# Substitutions in an antibody against a Streptomyces protein

The target was a peptidoglycan binding-like domain-containing protein from Streptomyces. The site was a patch of helices and adjoining loops, with aromatic side chains beside polar groups. The binder was an antibody Fv, a pair of heavy and light variable domains.

Target sequence: MLTGGTLVAALVLAGAPALATPQHSAAQPVRAVTHGSVDVCNFTKSRPTLKLGSSGSAVRQAQCYLNHSLTGRDLAVDGQFGPVTQQATLRFQQCAGIGVDGVVAAQTWSFLVFWGNSTAFVC

Starting antibody: VH: DVQLQESGPSLVKPSQTLSLTCSVTGDSVTRDIWSWIRKFPGNRLEYMGFVLPNGAAFYNPSLKSRISITRDTSKNQYYLDLNSVTTEDTATYYCANFPLDYWGQGTLVTVSA VL: DIVLTQSPATLSVTPGNSVSLSCRASQSVEKHLHWYQQKSHESPRLLIKYATTLESGIPSRFSGSGSGTDFTLSINSVETEDFGMYFCQQSLTPNQTFGGGTKLEIK

Structure prediction before any mutation:
């Protein structure tokens, strides 16, 4: 019953504008990630709903965020939303505490942008 | 059967750090996402942030790195630390799960010289 | 930030009558909009989740409708226990936001 929606402001233009200082408490980064005005993933700014069978640049964008958000994740950033991308999406959603449906809609996009640019993995 | 209870000082002086504890019973702090919310005088609510089971956190950008939300899994507790407080931080502070269906009773914190 | 604007700020009603409370989002939050009641000296209580889903234990006289930017909480046949503050909240983004509230008071 969780459905995606319009993503324009959900690009979280206000998201992560203030990079946490070196005082990252319990959320120690495994990798260095900068949160300035630059997104770590630069395939597209489009945020369509993605699901098993989707293809294109938006799928590449989601795969890139998933790789930056999950430990041990090494998706081929191939623009093909296959079963492996769906499993990564399900894992991401579960770890982020949002609706777990394997579909990248507005809420999942918003959390992917945040965690993908974070100094820590969501799990 | 999930219960949350805030604890900490009711009075804090400007420039000090406000430190609050949320004690969780009936669930494990490692199994949910745990939030801090505050209500200012005049009934305005502000979502402050959350902490995940793995310790990763989101912070409301308006708090400008003054905020830290952490947890201690051995005590089944999570914490709010708000640095450099001013009188504008006077509020009732609530802990809650995500998406906010269980709330603590709230604790009023007054920041006064 | 996604701004939620609640109207009216205050709503006076005689018990037994029905009311509707409005929440308008500055941009679409789809169905990621929730409604809370807060009575004096109490914590907020979740009434409606995901725009339309009644929370367990909430009387059926409460209902929610809408999606996108325009949302309504309806109370059919207001009872004296319903007076208090009502807030909407969006959870579409990690930076969650609340509306300014509507005070429901006895006429």
């Amino acid at each position: 019953m969780l459905t995606g929606g319009t993503l324009v402001a959900a690009l979280v233009l206000a998201g992560a504008p203030a990079l946490a200082t070196p005082q990252h408490s319990a959320a120690q980064p495994v990798r260095a990630v900068t949160h300035g005005s630059v997104d770590v993933c630069n395939f597209t700014k489009s945020r369509p709903t993605l699901k098993l069978g989707s293809s294109g640049s938006a799928v590449r964008q989601a795969q890139c965020y998933l790789n930056h958000s999950l430990t041990g994740r090494d998706l081929a950033v191939d623009g093909q939303f296959g079963p492996v991308t769906q499993q990564a999406t399900l894992r991401f959603q579960q770890c982020a505490g949002i609706g777990v449906d394997g579909v990248v809609a507005a809420q999942t996009w918003s959390f992917l942008v945040f965690w993908g640019n974070s100094t820590a993995f969501v799990c | 059967d999930v219960q949350l209870q805030e604890s900490g000082p009711s009075l804090v002086k400007p420039s000090q750090t406000l430190s609050l504890t949320c004690s969780v019973t009936g669930d494990s702090v490692t199994r949910d996402i745990w939030s801090w919310i505050r209500k200012f005088p005049g009934n305005r609510l502000e979502y402050m942030g959350f902490v995940l089971p793995n310790g990763a956190a989101f912070y409301n950008p308006s708090l400008k790195s003054r905020i830290s939300i952490t947890r201690d899994t051995s005590k089944n507790q999570y914490y709010l630390d708000l640095n450099s407080v001013t009188t504008e931080d006077t509020a009732t502070y609530y802990c809650a799960n995500f998406p906010l269906d269980y709330w603590g009773q709230g604790t009023l914190v007054t920041v006064s010289a | 930030d996604i701004v939620l604007t609640q109207s009216p700020a205050t709503l006076s009603v005689t018990p037994g009558n029905s009311v509707s409370l409005s929440c308008r989002a500055s941009q679409s939050v789809e169905k990621h909009l929730h409604w809370y009641q807060q009575k004096s000296h109490e914590s907020p209580r979740l009434l409606i989740k995901y725009a339309t889903t009644l929370e367990s234990g909430i009387p059926s006289r409460f209902s929610g409708s809408g999606s996108g930017t325009d949302f309504t909480l309806s109370i059919n046949s207001v009872e004296t226990e319903d007076f208090g503050m009502y807030f909407c909240q969006q959870s579409l983004t990690p930076n969650q936001t609340f509306g300014g509230g509507t005070k429901l008071e006895i006429k």

All structures and binding outcomes here were computed, and none was measured. Numbering runs sequentially along each chain, not by an antibody scheme. Antibody residues are marked heavy or light, and all others belong to the target.

At the start, heavy Phe50, Leu52, Ala56 and Phe58 joined light Pro94 in covering the target's aromatic cluster of Phe111, Phe114 and Trp115. Heavy Asn54 hydrogen-bonded to the backbone of target Phe121 and Val122, while the light chain lay along target Ala106, Gln107 and Ser110. This design was the first running best.

## Round 1: phenylalanine at heavy 56, tyrosine at light 92

Phenylalanine went in place of heavy Ala56, which rested on Trp115, and tyrosine in place of light Leu92, which touched Ala106 and Gln107. The variant scored far below the running best. It had no reliable binding pose, perhaps because one or both rings lacked room.

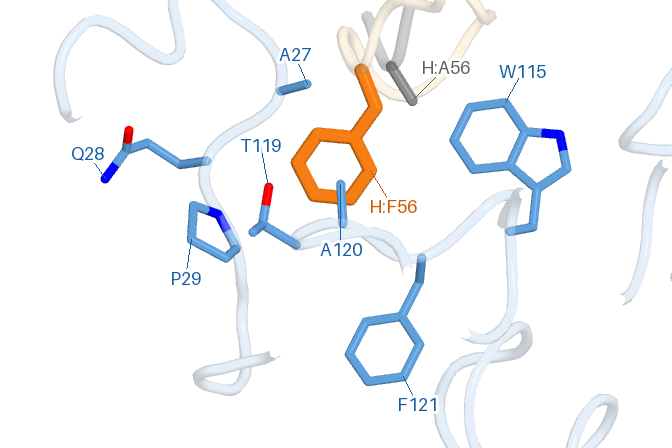
Phenylalanine (orange) in place of heavy Ala56 (gray), overlaid on the earlier pose near target Trp115 and Phe121 (blue). Each close-up shows one of several predicted models, with close polar atoms joined by dashes; the text counts only contacts that most of the models share.

## Round 2: tyrosine at light 30, glutamine at light 93

This round put tyrosine in place of light Glu30, which contacted Ala106, and glutamine in place of light Thr93, which contacted Ser110. The pair was expected to hurt greatly. The antibody could not be placed with confidence, leaving no contacts to explain why.

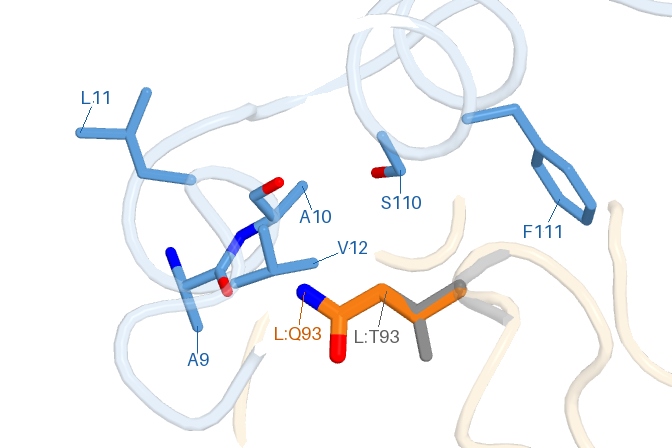
Glutamine in place of light Thr93, overlaid on the earlier pose near target Ser110 and Phe111.

## Round 3: tryptophan at light 50, proline at light 92

Tryptophan was tried in place of light Tyr50, which had no consistent contact, with proline in place of light Leu92, which lay against Ala106 and Gln107. The result scored far below the running best. No dependable pose emerged, and the two effects could not be separated.

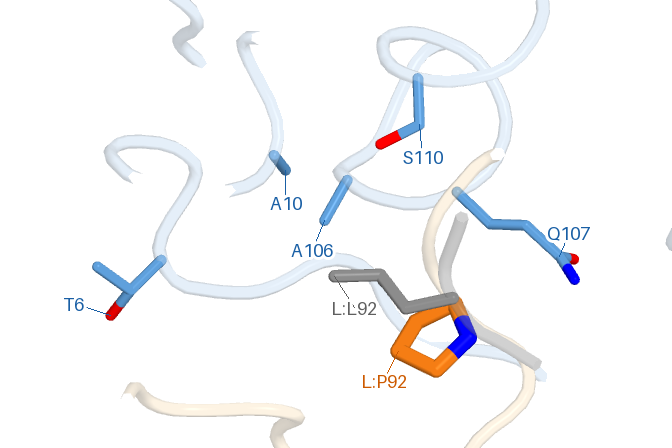
Proline in place of light Leu92, overlaid on the earlier pose near target Ala106, Gln107 and Ser110.

## Round 4: isoleucine at heavy 50, valine at light 94

Isoleucine went in place of heavy Phe50, which touched Phe111, and valine in place of light Pro94, which touched Ser110, Phe111 and Phe114. This design scored far above the running best, and both substitutions were carried forward.

In a different pose, light Val94 sat against Phe111 and Phe114, while heavy Ile50 only grazed Trp115. Valine offers a compact nonpolar surface without proline's backbone constraint, which may have let the loop settle against the rings. Neither substitution was tested alone, however.

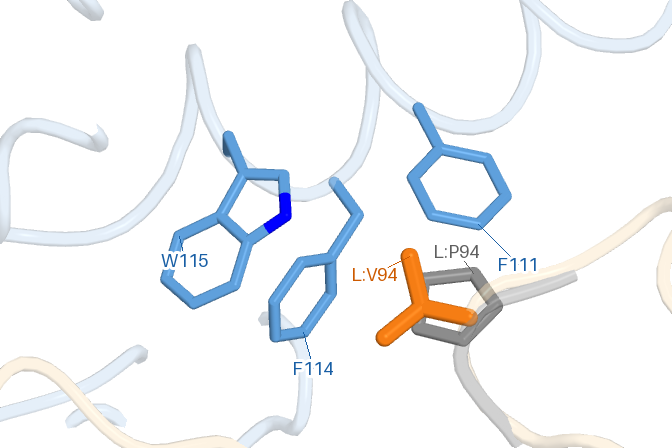
Valine in place of light Pro94 near target Phe111, Phe114 and Trp115, with the old binder overlaid on the new pose.

## Round 5: asparagine at heavy 98, threonine at light 94

Next came asparagine in place of heavy Phe98, which covered Gly97 and Phe111, and threonine in place of light Val94, which met Phe111 and Phe114. Together they were expected to hurt severely, and the pose was uncertain. Both brought polar groups to positions facing aromatic rings, where shedding water would probably earn little in return.

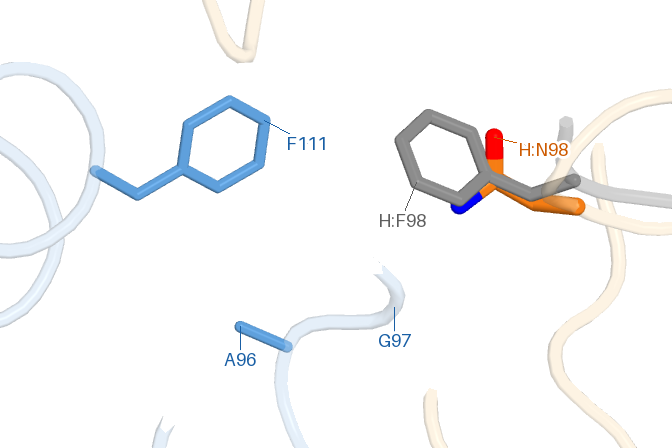
Asparagine in place of heavy Phe98, overlaid on the earlier pose near target Ala96, Gly97 and Phe111.

## Round 6: isoleucine at light 30, asparagine at light 92

Isoleucine stood in place of light Glu30, a neighbor of Ala106. Asparagine stood in place of light Leu92, which touched Ala106 and Gln107 and hydrogen-bonded through its backbone to Ser110. The design scored far below the running best, with no trustworthy pose. Losing either leucine's nonpolar surface or glutamate's charge could have mattered.

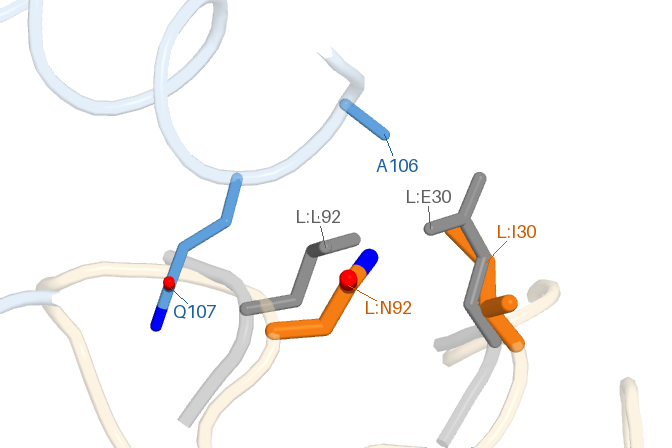
Asparagine in place of light Leu92 and isoleucine in place of light Glu30, overlaid on the earlier pose near target Ala106 and Gln107.

## Round 7: glutamate at heavy 55, phenylalanine at light 30, proline at light 94

The substitutions were glutamate in place of heavy Gly55, which had no regular partner; phenylalanine in place of light Glu30, beside Ala106; and proline in place of light Val94, against Phe111 and Phe114. They were expected to hurt greatly.

The pose changed, with heavy Glu55 meeting target Thr3 and Ser37, and light Phe30 meeting target Gln94 and Cys95. Light Pro94 still touched both rings. The new contacts apparently belonged to a poorer overall fit.

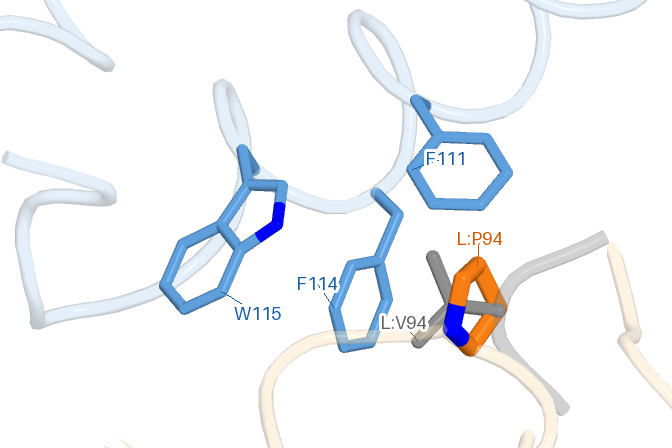
Proline in place of light Val94 near target Phe111, Phe114 and Trp115.

## Round 8: glycine at heavy 52, serine at heavy 58

Glycine went in place of heavy Leu52, which contacted Trp115 and Val122, and serine in place of heavy Phe58, which contacted Phe114 and Trp115. The variant scored far below the running best and had no convincing pose. Removing two large nonpolar side chains probably left the aromatic cluster poorly covered.

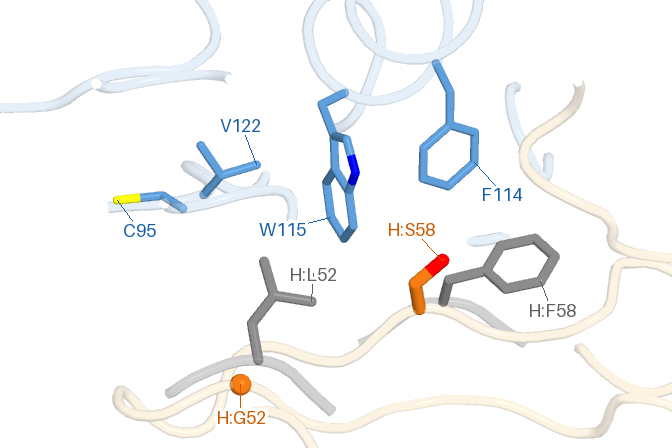
Serine in place of heavy Phe58 and glycine in place of heavy Leu52, overlaid on the earlier pose near target Phe114, Trp115 and Val122.

## Round 9: leucine at heavy 57, histidine at light 92

This round put leucine in place of heavy Ala57, which brushed Trp115, and histidine in place of light Leu92, which engaged Ala106, Gln107 and Ser110. The combination was expected to hurt badly.

Both positions kept their contacts in a shifted pose. Light His32 gained a hydrogen bond to Gln107, but heavy Phe58 came away from Trp115. The lost aromatic packing may have outweighed the added bond.

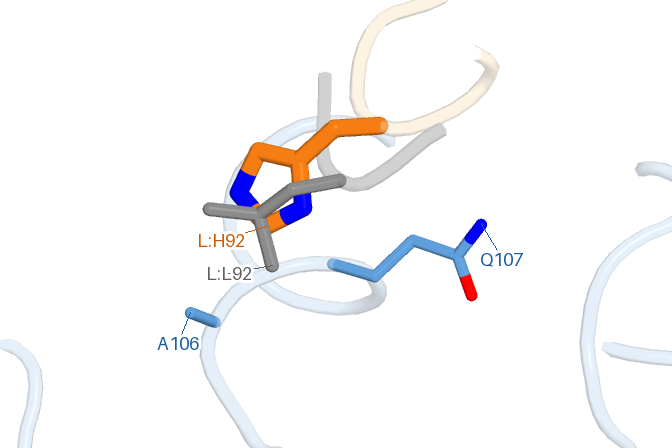
Histidine in place of light Leu92 near target Ala106 and Gln107.

## Round 10: asparagine at heavy 32, valine at heavy 57, tyrosine at light 32

Asparagine went in place of heavy Asp32, which had no lasting contact; valine in place of heavy Ala57, which skimmed Trp115; and tyrosine in place of light His32, which rested on Gln107. The design scored above the running best, and all three were kept.

The pose shifted, yet heavy Asn32 still lacked a partner, heavy Val57 still skimmed Trp115, and light Tyr32 lay on Gln107. These contacts did not explain the gain.

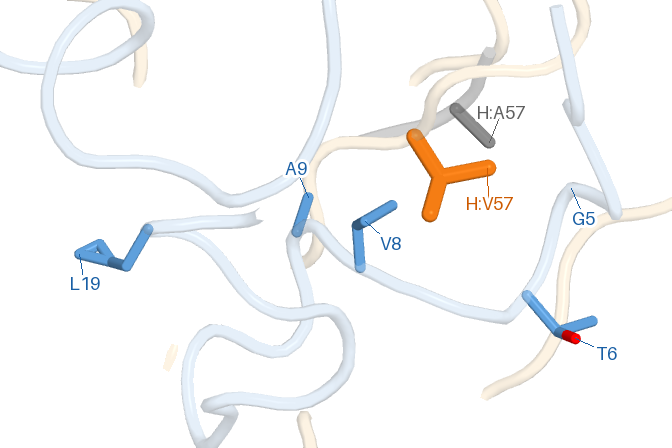
Valine in place of heavy Ala57, shown with target Thr6, Val8 and Leu19.

## Round 11: serine at light 93, leucine at light 94

Serine was tried in place of light Thr93, which grazed Ser110 and Phe111, with leucine in place of light Val94, which met Phe111 and Phe114. This variant scored below the running best.

Light Ser93 kept the faint contacts and light Leu94 additionally reached Trp115, but the pose shifted and light Leu92 lost its backbone hydrogen bond to Ser110. The longer side chain at light 94 may have displaced the loop.

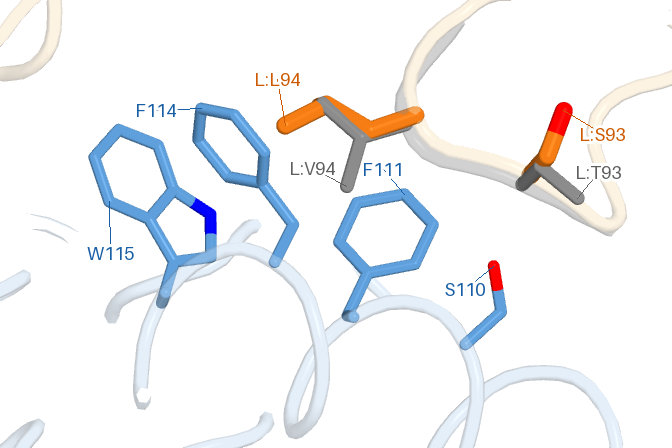
Leucine in place of light Val94 and serine in place of light Thr93 near target Ser110, Phe111, Phe114 and Trp115, with the old binder overlaid on the new pose.

## Round 12: leucine at heavy 58, asparagine at heavy 98, leucine at light 32

Leucine went in place of heavy Phe58, which touched Phe114 and Trp115; asparagine in place of heavy Phe98, which covered Gly97 and Phe111; and leucine in place of light Tyr32, against Gln107. The set was expected to hurt greatly.

In a different pose, both leucines retained those partners, but heavy Asn98 lost Phe111 and scarcely reached Gly97. Together with round 5, this suggested that heavy 98 needed a nonpolar side chain, although neither round isolated it.

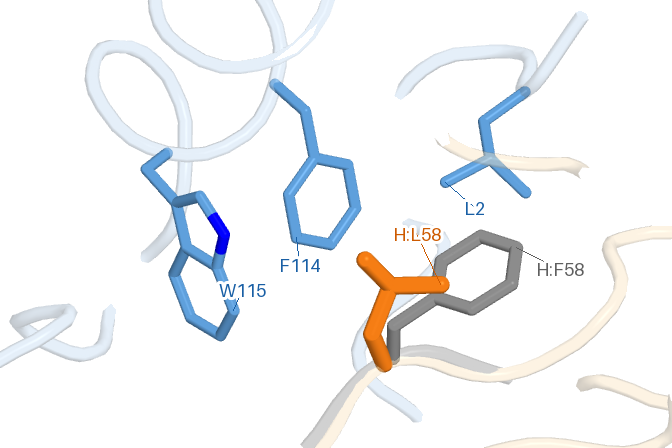
Leucine in place of heavy Phe58 near target Phe114 and Trp115, with the old binder overlaid on the new pose.

## Round 13: leucine at light 30, asparagine at light 92

This round used leucine in place of light Glu30, beside Ala106, and asparagine in place of light Leu92, which engaged Ala106, Gln107 and Ser110. It scored far below the running best, with the pose unresolved. As in round 6, the cause could have been a nonpolar residue at light 30, a polar one at light 92, or both.

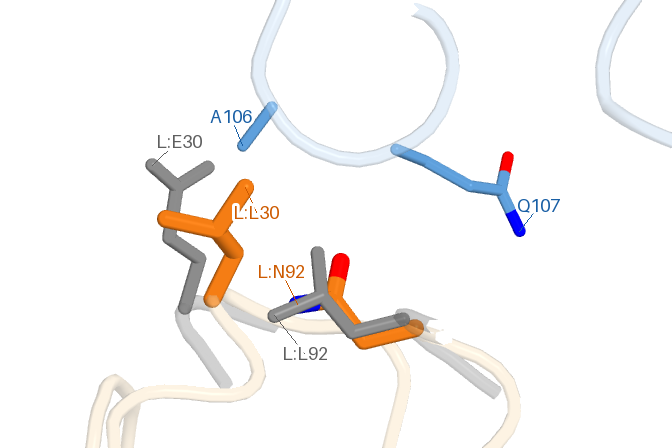
Asparagine in place of light Leu92 and leucine in place of light Glu30, overlaid on the earlier pose near target Ala106 and Gln107.

## Round 14: phenylalanine at heavy 50, arginine at heavy 53

Phenylalanine returned in place of heavy Ile50, which grazed Trp115, alongside arginine in place of heavy Pro53, which had no consistent contact. The pair was expected to help and became part of the running best.

In the shifted pose, heavy Phe50 lay against Trp115, heavy Arg53 hydrogen-bonded to the backbone of target Gln94, and heavy Leu52 gained contact with Ala96. Fuller packing and the new bond could both have contributed. The result also hinted that isoleucine had not been essential to the gain in round 4.

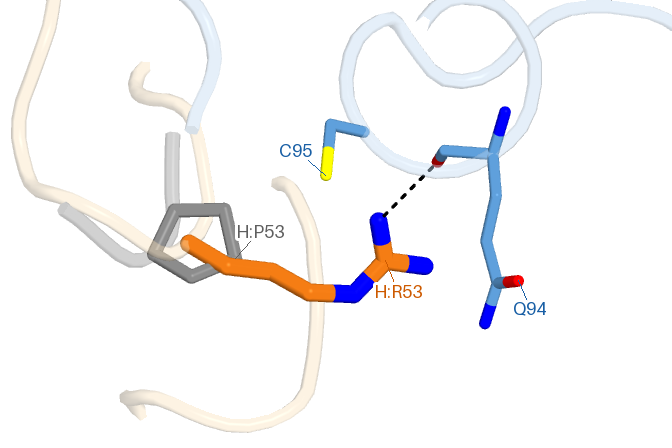
Arginine in place of heavy Pro53 near target Gln94 and Cys95, with the old binder overlaid on the new pose.

## Round 15: aspartate at heavy 55, proline at light 92

Aspartate went in place of heavy Gly55, which brushed target Val30, and proline in place of light Leu92, which engaged Ala106, Gln107 and Ser110. The design scored below the running best.

The pose shifted, heavy Asp55 brushed target Ala27, and light Pro92 kept all of leucine's contacts, including the backbone hydrogen bond. The contacts gave no clear explanation, though removing glycine or adding proline can strain a loop.

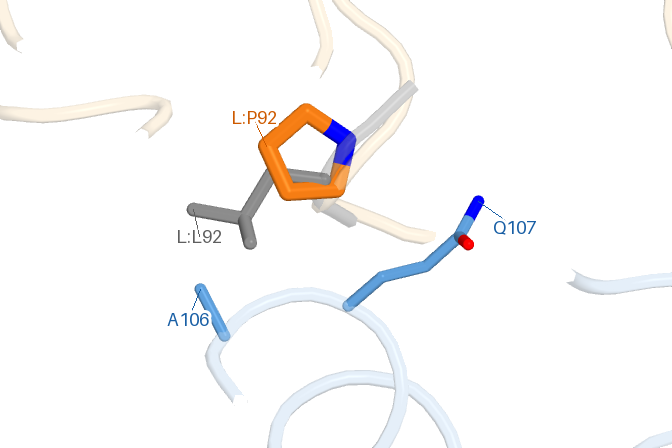
Proline in place of light Leu92 near target Ala106 and Gln107, with the old binder overlaid on the new pose.

## Round 16: phenylalanine at heavy 52 and 59, aspartate at light 32

Phenylalanine went in place of heavy Leu52, which touched Ala96, Trp115 and Val122, and in place of heavy Tyr59, which touched target Ala32. Aspartate went in place of light Tyr32, against Gln107. These substitutions were expected to hurt severely.

As the pose shifted, heavy Phe52 kept only Trp115, and heavy Phe50 lost that residue. Heavy Phe59 grazed target Pro29 and Ala32, light Asp32 stayed on Gln107, and heavy Arg53 gained a hydrogen bond to the backbone of target Cys95. The rigid ring at heavy 52 may have disrupted more packing than that bond could repay.

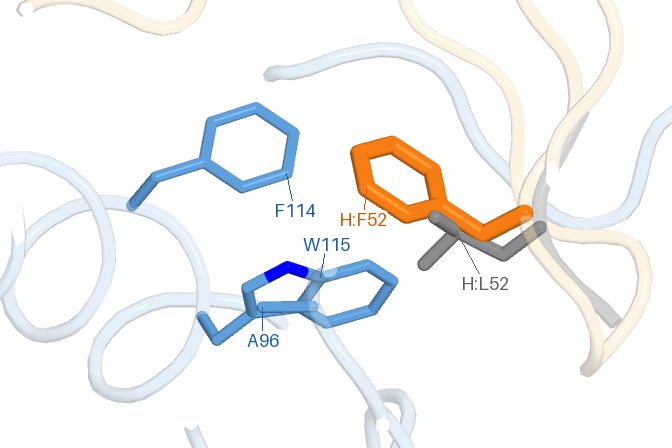
Phenylalanine in place of heavy Leu52 near target Ala96, Phe114 and Trp115, with the old binder overlaid on the new pose.

## The final design and what the target wants

The best design came from round 14 and scored far above the start. It differed by heavy Asn32, Arg53 and Val57 and light Tyr32 and Val94, and its interface was predicted with confidence.

Final antibody: VH: DVQLQESGPSLVKPSQTLSLTCSVTGDSVTRNIWSWIRKFPGNRLEYMGFVLRNGAVFYNPSLKSRISITRDTSKNQYYLDLNSVTTEDTATYYCANFPLDYWGQGTLVTVSA VL: DIVLTQSPATLSVTPGNSVSLSCRASQSVEKYLHWYQQKSHESPRLLIKYATTLESGIPSRFSGSGSGTDFTLSINSVETEDFGMYFCQQSLTVNQTFGGGTKLEIK

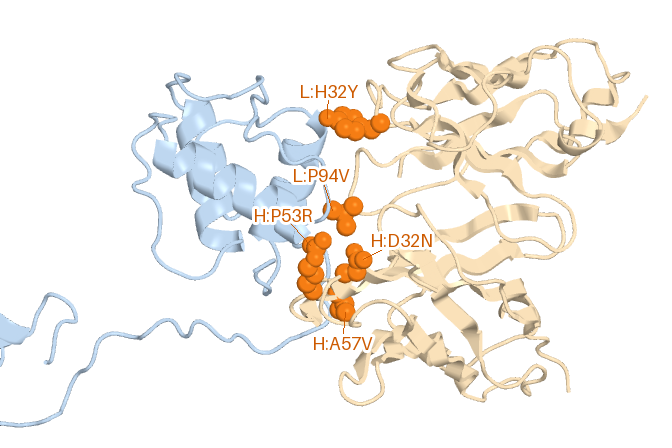
The final complex, with the target pale blue, the binder pale orange, and side chains that differ from the start as orange spheres.

The predictions favored nonpolar cover for the target's Phe111, Phe114 and Trp115: phenylalanines at heavy 50, 58 and 98, leucine at heavy 52, a small alanine at heavy 56, and a compact valine at light 94. Around that core, they favored hydrogen bonds from heavy Arg53 and Asn54 to the target backbone, and from the backbone of light Ser91 and Leu92 to target Gln107 and Ser110. Light Glu30, Tyr32 and Leu92 covered target Ala106 and Gln107.

The predictions disfavored designs with small or polar replacements for the large nonpolar residues, extra bulk at heavy 52, heavy 56 or light 94, or any tested replacement of light Glu30 or Leu92. Because substitutions always came in groups, these preferences remained inferences. Overall, the predictions favored adding contacts while preserving the existing packing and backbone hydrogen bonds.